A tryptophan sat on a helix in the middle of this binding site, with a tyrosine nearby and arginines and lysines scattered around it. It belonged to the target, a putative ModE family transcriptional regulator from Desulfovibrionaceae, and facing it were the strands and loops of a 90-residue minibinder. All structures and binding changes described here were predicted by a computational model, and none was observed in an experiment.

Target sequence: MKRNPEIILRLRVWLEQEDQTYIGIGSTLLLQQVEKLGSLRKAAEALGMSYRRAWGKLKSAEERIGKPLVEKTKGKGQRFNLSPYGKEVMEEFLQFYLDVEEYATKRATEVLGMDVTKSGEFYRDDME

Starting binder: DDDIEITKVDEDYGFVEARVKPKSFNKKAVKALAKKLKKMLDDVKSVVAEGEYDKDTDDYIVSVYADEDDEEGGGIKINLDSDNWKEPVN

Here is the predicted structure of the unmutated complex.
Amino acid sequence: MKRNPEIILRLRVWLEQEDQTYIGIGSTLLLQQVEKLGSLRKAAEALGMSYRRAWGKLKSAEERIGKPLVEKTKGKGQRFNLSPYGKEVMEEFLQFYLDVEEYATKRATEVLGMDVTKSGEFYRDDME
Amino acid sequence: DDDIEITKVDEDYGFVEARVKPKSFNKKAVKALAKKLKKMLDDVKSVVAEGEYDKDTDDYIVSVYADEDDEEGGGIKINLDSDNWKEPVN
């Protein structure tokens, strides 16, 4: 049973190309929610952002990457699923983020002499 | 209408955006605008309209998108849960 207050590790990581965000945790989490919920609207709602902001994140990322990240579900009106590339990008970036987070906790012990706890949460307004 | 400018149309995502001057921004006007914007989205039966105030331009941004959950069709839903629907104090 832990009795002392924890020291929490918080981490922000994103990749840029030509001084523009290529992929970051915000768009990654949005893609994760689209896969989970089958709906861009519900994904945006789950992350506390407007549909317009969610649309903008996906559109900007697709323009920079040059490939669709989501696609319409046939026969279901305007529902969305991840494209094959969107799923790959989402899974790979999330794994990358988790690996970096794990490494950061180890380095905190080695370099700073601190035992830190991973936050387990992402701050939406700070992810962009 | 001089107070309303359609700024984005994305038929692939079923999304349309317009900017509205504050003097022309109210629930009735947004509903009428959403009805007009819905017609720009082929094969869309129902839409949701959302509003957001843009401090930098002193405009309201009205976003209209397909309502994925209303398979019965024919509706316009205005999302009133956003603080952005509030009128400016000054």

In the starting model, the binder's Lys8, Asp10, Tyr13 and Phe15 gathered around that tryptophan, Trp55. A script chose the changes, and each mutant was built on and compared with the best design so far, called the working design.

## Phe15, Glu68 and Asp69

The first mutant changed Phe15 to Gly, Glu68 to Ser and Asp69 to Glu, and the predicted result was a large decrease in binding. On the binder's second strand, Phe15 had rested against the target's Tyr51, Arg52 and Trp55. In a binder loop, Glu68 had hydrogen-bonded to target Ser39 and the Leu40 backbone, while Asp69 had formed salt bridges with target Arg41, Lys42 and Arg79.

The mutant could not be placed reliably on the target. Losing an aromatic ring and disturbing the acidic loop may both have hurt, and the starting binder remained the working design.

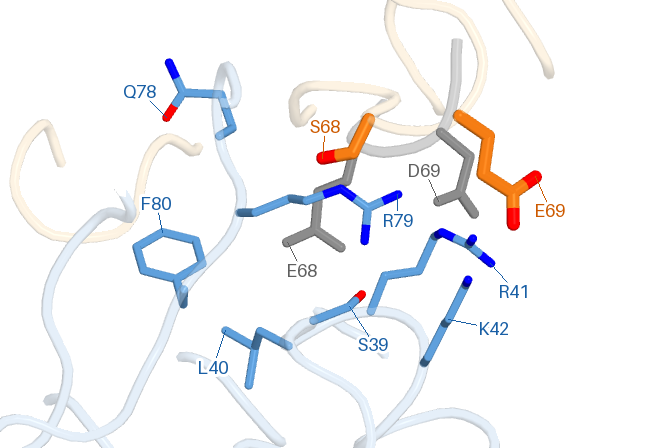
Glu68 to Ser and Asp69 to Glu, laid onto the earlier pose, with old side chains in gray, new ones in orange and target residues, including Ser39, Arg41, Lys42 and Arg79, in blue. Here and below, any dashes link polar atoms that lie close in one sampled model; the text counts only contacts that most of the models share.

## Tyr13 and Glu17

With Tyr13 to Arg and Glu17 to Lys, the modelled association deteriorated sharply. The binder's Tyr13 had reached from a loop to nestle among target Leu40, Trp55, Leu58, Lys59, Val70 and Phe80, hydrogen-bonding to Glu62. Glu17, on the second strand, had paired with target Arg52.

No dependable pose emerged. Positive charges probably suited neither a largely greasy pocket nor a spot beside an arginine, and both changes were dropped.

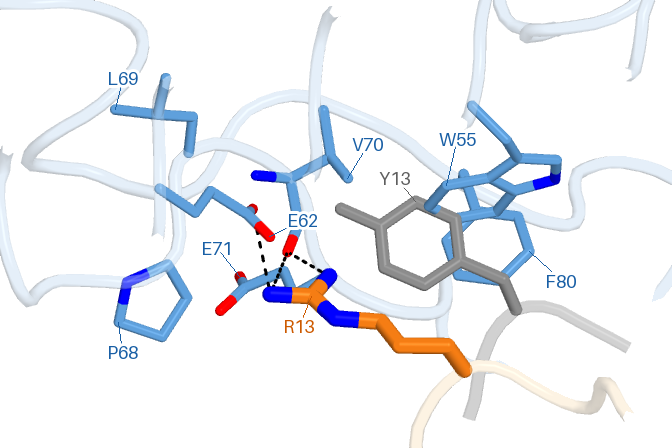
Tyr13 to Arg, with target Trp55, Glu62, Val70 and Phe80.

## Asp12, Glu50 and Ala66

The mutant carrying Asp12 to Gln, Glu50 to Gln and Ala66 to Glu was expected to bind about as well as the working design. Binder loop position 12 only grazed the target around Lys72 and Phe80, before and after. Position 50, on the third strand, gave up a faint touch on target Tyr51. On the fourth strand, position 66 traded packing against target Gln78 for a brush with Arg41.

The binder's Glu68 also lost some contacts, apparently at little net cost. None of the changes was kept.

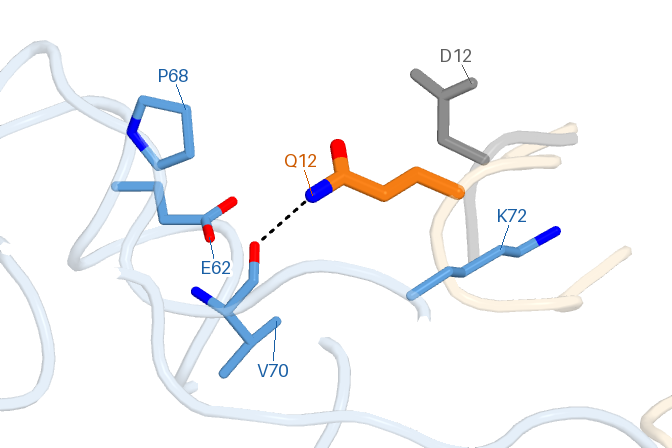
Asp12 to Gln, with target Glu62, Pro68, Val70 and Lys72.

## Lys8, Asp10 and Ile61

For Lys8 to His, Asp10 to Pro and Ile61 to Thr, the computed change in binding was a decrease. On the binder's first strand, His8 still leaned on target Trp55, but Pro10 lost the aspartate's hydrogen bond to Trp55 and salt bridge to Lys59. On the fourth strand, Thr61 hardly reached target Arg52, where isoleucine had packed.

Proline lacks a backbone NH and often disrupts strands, making it a plausible culprit, though this mutant did not isolate it. The set was discarded.

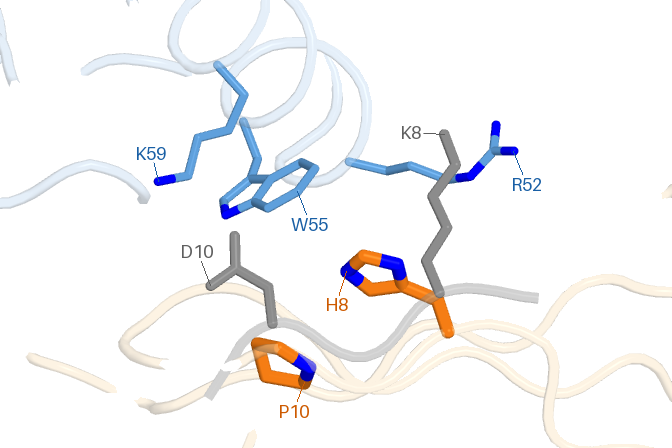
Asp10 to Pro and Lys8 to His, with target Arg52, Trp55 and Lys59.

## Glu50

With Glu50 to Asp, predicted binding seemed to hold. The shorter acid lost a marginal contact with target Tyr51, and the binder's Glu68 again let go of contacts with target Ser39, Leu40 and Gln78. Position 50 appeared to contribute little at this stage, and the glutamate stayed.

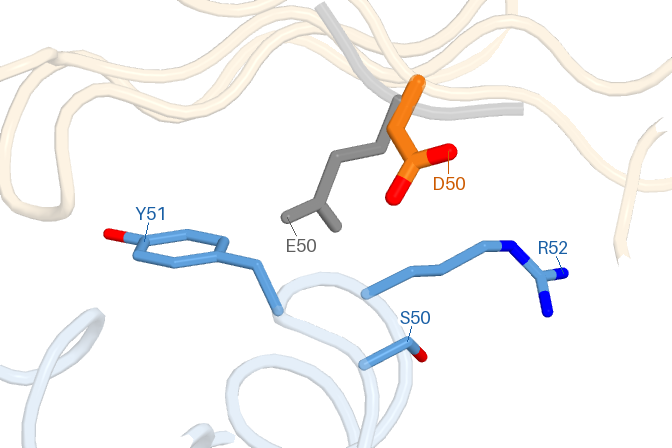
Glu50 to Asp, with target Ser50, Tyr51 and Arg52.

## Asp10

The Asp10 to Met mutant was predicted to bind more weakly than the working design. Methionine still lay against target Lys59, but it could not form the salt bridge, and the hydrogen bond and packing with target Trp55 disappeared. Like the earlier proline, it removed polar interactions that this position seemed to need. Asp10 was retained.

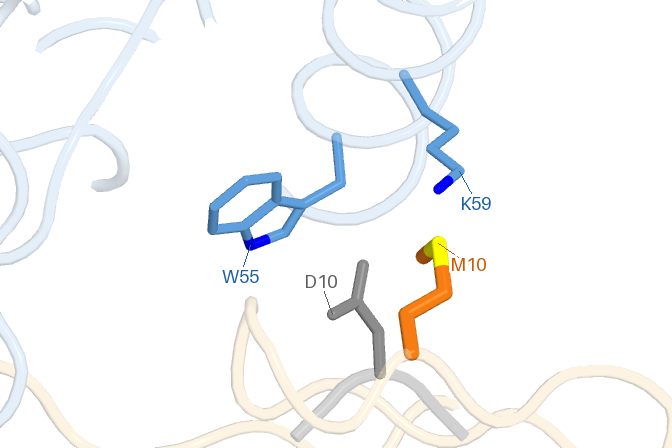
Asp10 to Met, with target Trp55 and Lys59.

## Val48

Changing Val48 to Tyr gave an increase in predicted binding. Valine, on the binder's third strand, had made no lasting contact with the target, whereas tyrosine reached far enough to pack against target Arg41. Aromatic rings pair well with arginine's flat guanidinium group, which may explain the gain. This mutant became the working design.

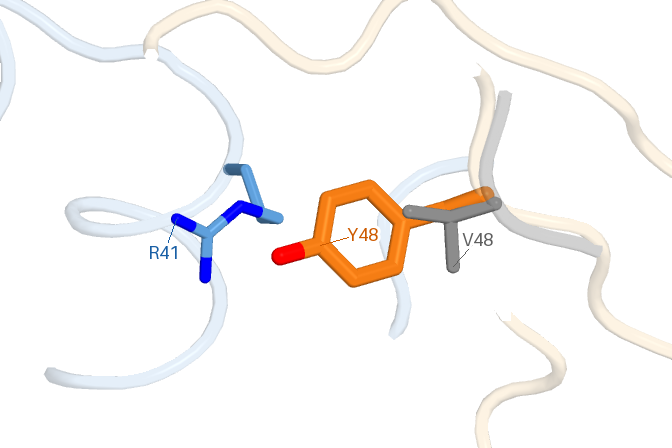
Val48 to Tyr, with target Arg41.

## Methionine at position 65

With Tyr65 to Met, the modelled association weakened. Both side chains packed from the binder's fourth strand against target Arg41 and Tyr51, and the binder's Asp69 even gained contacts with target Ser39 and Lys42. The contacts therefore did not explain the loss, although a flexible methionine may cost more to hold in place. The change was not kept.

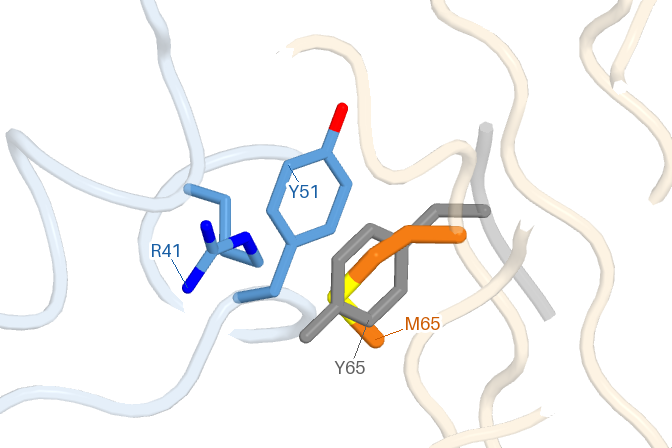
Tyr65 to Met, with target Arg41 and Tyr51.

## Phenylalanine at position 65

The Tyr65 to Phe mutant was expected to bind on par with the working design. Its ring met the same target residues, Arg41 and Tyr51, suggesting that the tyrosine's hydroxyl added little. The working design stayed as it was.

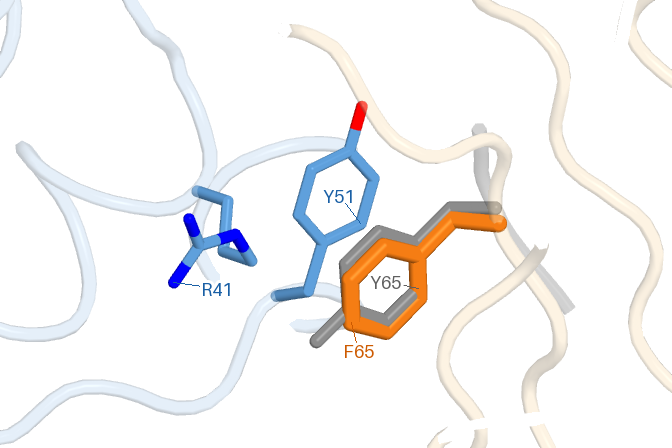
Tyr65 to Phe, with target Arg41 and Tyr51.

## Glu17

For Glu17 to Asp, the prediction was a large drop in binding. The binder's glutamate had formed a salt bridge with target Arg52, and with aspartate the model found no convincing arrangement of the complex. The charge was unchanged and the side chain just one methylene shorter, so reach probably mattered here. Glu17 stayed.

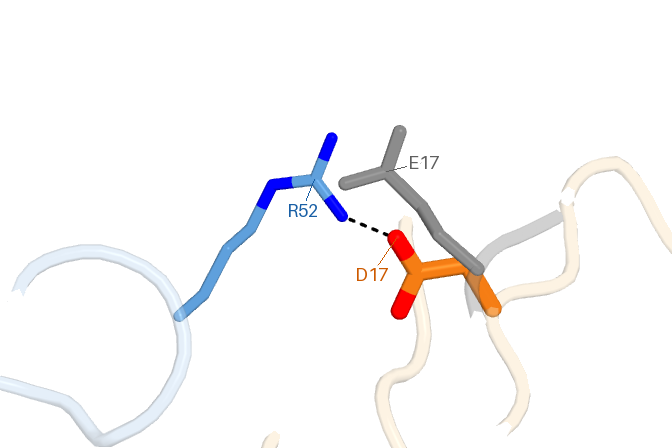
Glu17 to Asp, with target Arg52.

## Ser63 and Asp69

With Ser63 to Lys and Asp69 to Trp, the computed association fell off steeply. Ser63, on the binder's fourth strand, had only skimmed target Arg52, while Asp69 had made salt bridges to target Arg41 and Arg79.

The mutant's pose was too uncertain to read. Adding a positive charge and replacing an acid with a bulky ring could each have been unwelcome on such a basic surface. Neither change went forward.

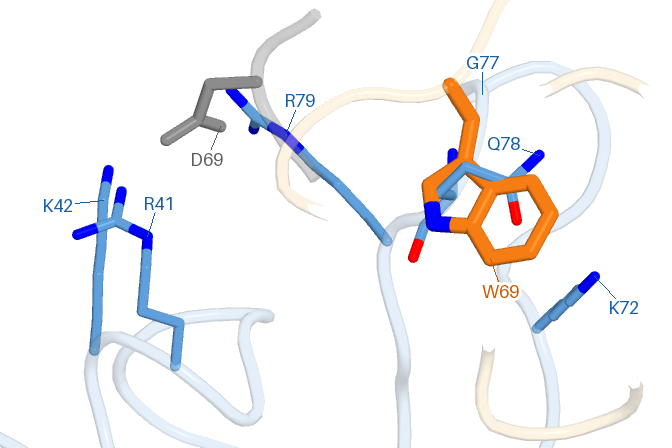
Asp69 to Trp, laid onto the earlier pose, with target Arg41, Lys42, Gln78 and Arg79.

## Phe15 and Lys45

The mutant combining Phe15 to Tyr and Lys45 to Tyr was predicted to bind more strongly than the working design. Tyr15 stayed against target Tyr51 and Trp55, though in this model it no longer packed against Arg52. Binder loop position 45, previously without a stable contact, now brushed target Gly77.

Elsewhere, the binder's Glu68 gained a salt bridge to target Arg79, and its Arg19 no longer sat close to the like charge of target Arg52. Better electrostatics may have helped, but neither change could be credited alone. Both joined the working design.

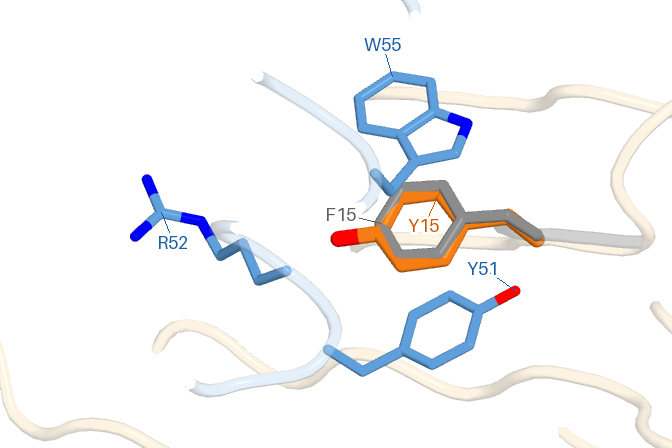
Phe15 to Tyr, with target Tyr51, Arg52 and Trp55.

## Ala49, Asp59 and Tyr65

Together, Ala49 to Val, Asp59 to Ser and Tyr65 to Ile increased predicted binding. Binder positions 49 and 59, on the third and fourth strands, had no persistent target contact before or after. Ile65 took over the packing against target Arg41 and Tyr51, so a ring was apparently not required there.

New backbone hydrogen bonds linked binder Tyr13 to target Tyr51 and binder Asp67 to target Gln78, while Asp67 gave up contacts with target Ser39 and Arg41. Valine and isoleucine both favor strands and may have firmed up the sheet, though their separate effects were unknown. All three changes were carried forward.

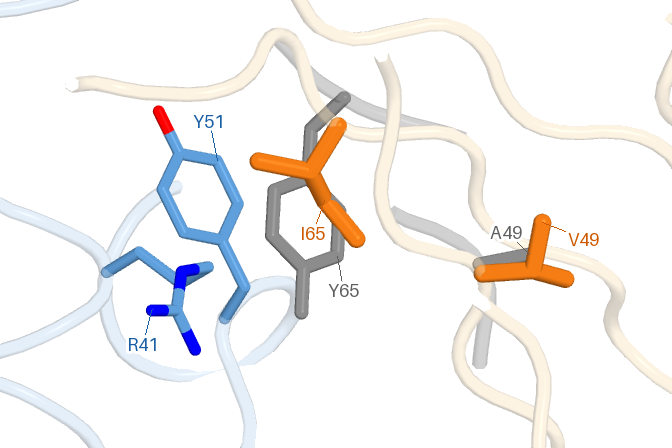
Tyr65 to Ile and Ala49 to Val, with target Arg41 and Tyr51.

## Tyr13, Ile65 and Glu68

With Tyr13 to Arg, Ile65 to Phe and Glu68 to Asp, the modelled association became much weaker. Arg13 formed a salt bridge with target Glu62 and still touched Trp55, Val70 and Phe80, but lost the packing against Leu40, Leu58 and Lys59. Phe65 kept the same partners as isoleucine. Asp68 made a backbone hydrogen bond with target Gln78 but lacked the glutamate's salt bridges to Arg41 and Lys42.

A poorly filled pocket and a shortened acid were the likelier causes, since phenylalanine had been tolerated at position 65 before. The mutant was set aside.

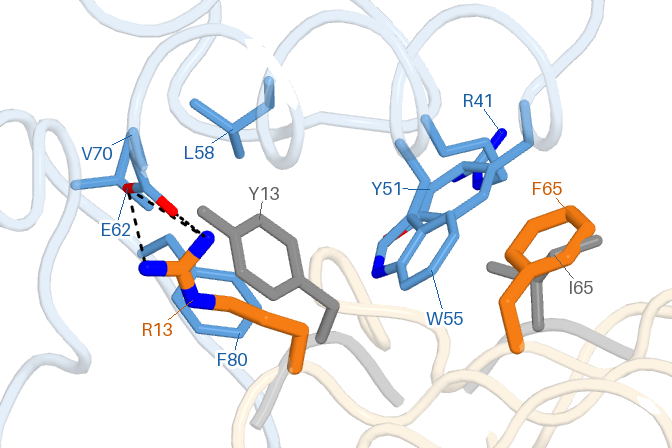
Tyr13 to Arg and Ile65 to Phe, with target Arg41, Tyr51, Trp55, Glu62 and Phe80.

## Tyr48

The Tyr48 to Asp mutant was expected to bind far more weakly than the working design. The binder's tyrosine had both packed against target Arg41 and hydrogen-bonded to it. Aspartate made a salt bridge instead, while binder Ile65 lost touch with that arginine and binder Asp12 and Asp67 lost backbone hydrogen bonds to target Gln78.

Taken with the original valine, this suggested that position 48 benefited more from a large ring than from a complementary charge. Tyr48 remained.

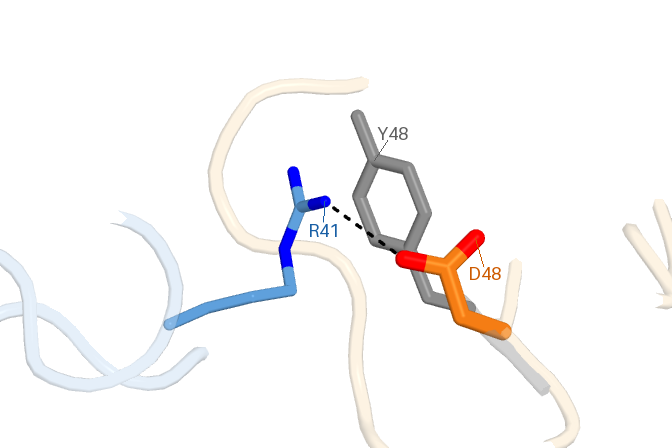
Tyr48 to Asp, with target Arg41.

## Asp42

For Asp42 to Gly, the computed change in binding was a large decrease. Neither residue at this binder loop position made steady contact with the target, so direct contacts offered no explanation. However, binder Ile65 and Glu68 lost interactions with target Arg41, and binder Asp67 lost its backbone bond to target Gln78. Glycine may have loosened a loop that helped position them. The change was rejected.

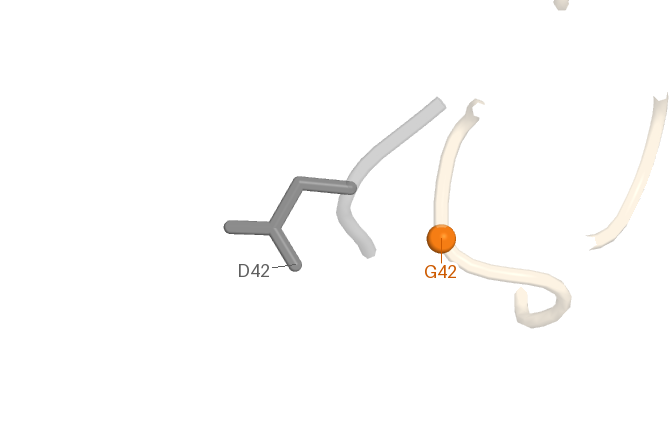
Asp42 to Gly, with no target residue near enough to be drawn.

## The resulting design

The best design overall was the one produced by the changes at positions 49, 59 and 65. Relative to the start, it carried Phe15 to Tyr, Lys45 to Tyr, Val48 to Tyr, Ala49 to Val, Asp59 to Ser and Tyr65 to Ile. Its predicted binding was far better than the starting binder's, and its interface was modelled with confidence.

Final binder: DDDIEITKVDEDYGYVEARVKPKSFNKKAVKALAKKLKKMLDDVYSVYVEGEYDKDTDSYIVSVIADEDDEEGGGIKINLDSDNWKEPVN

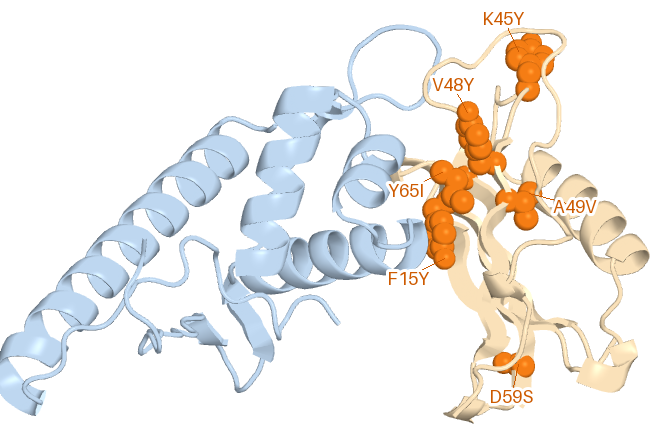
The whole final complex, with the target in pale blue, the binder in pale orange and side chains that differ from the start as orange spheres.

## What this target wanted

The predictions favored aromatic and hydrophobic packing bordered by well-placed acids. The binder's Tyr13 filled the pocket beside target Trp55 and hydrogen-bonded to Glu62, while a ring at binder position 15 covered target Tyr51 and Trp55. Target Arg41 was best served by tyrosine at binder position 48, supported by isoleucine or an aromatic ring at 65.

Among the binder's acids, the models favored Asp10 for target Trp55 and Lys59, and the full length of Glu17 for target Arg52. Glu68 and Asp69 suited the target's Arg41, Lys42 and Arg79, though these two were only ever changed alongside other residues.

On the binder, the predictions argued against methionine at 10 or 65, aspartate at 17 or 48, and glycine at 42, even though that position made no steady contact. Less directly, they also warned against proline at 10, glycine at 15, arginine at 13 and new lysines facing the target's Arg52.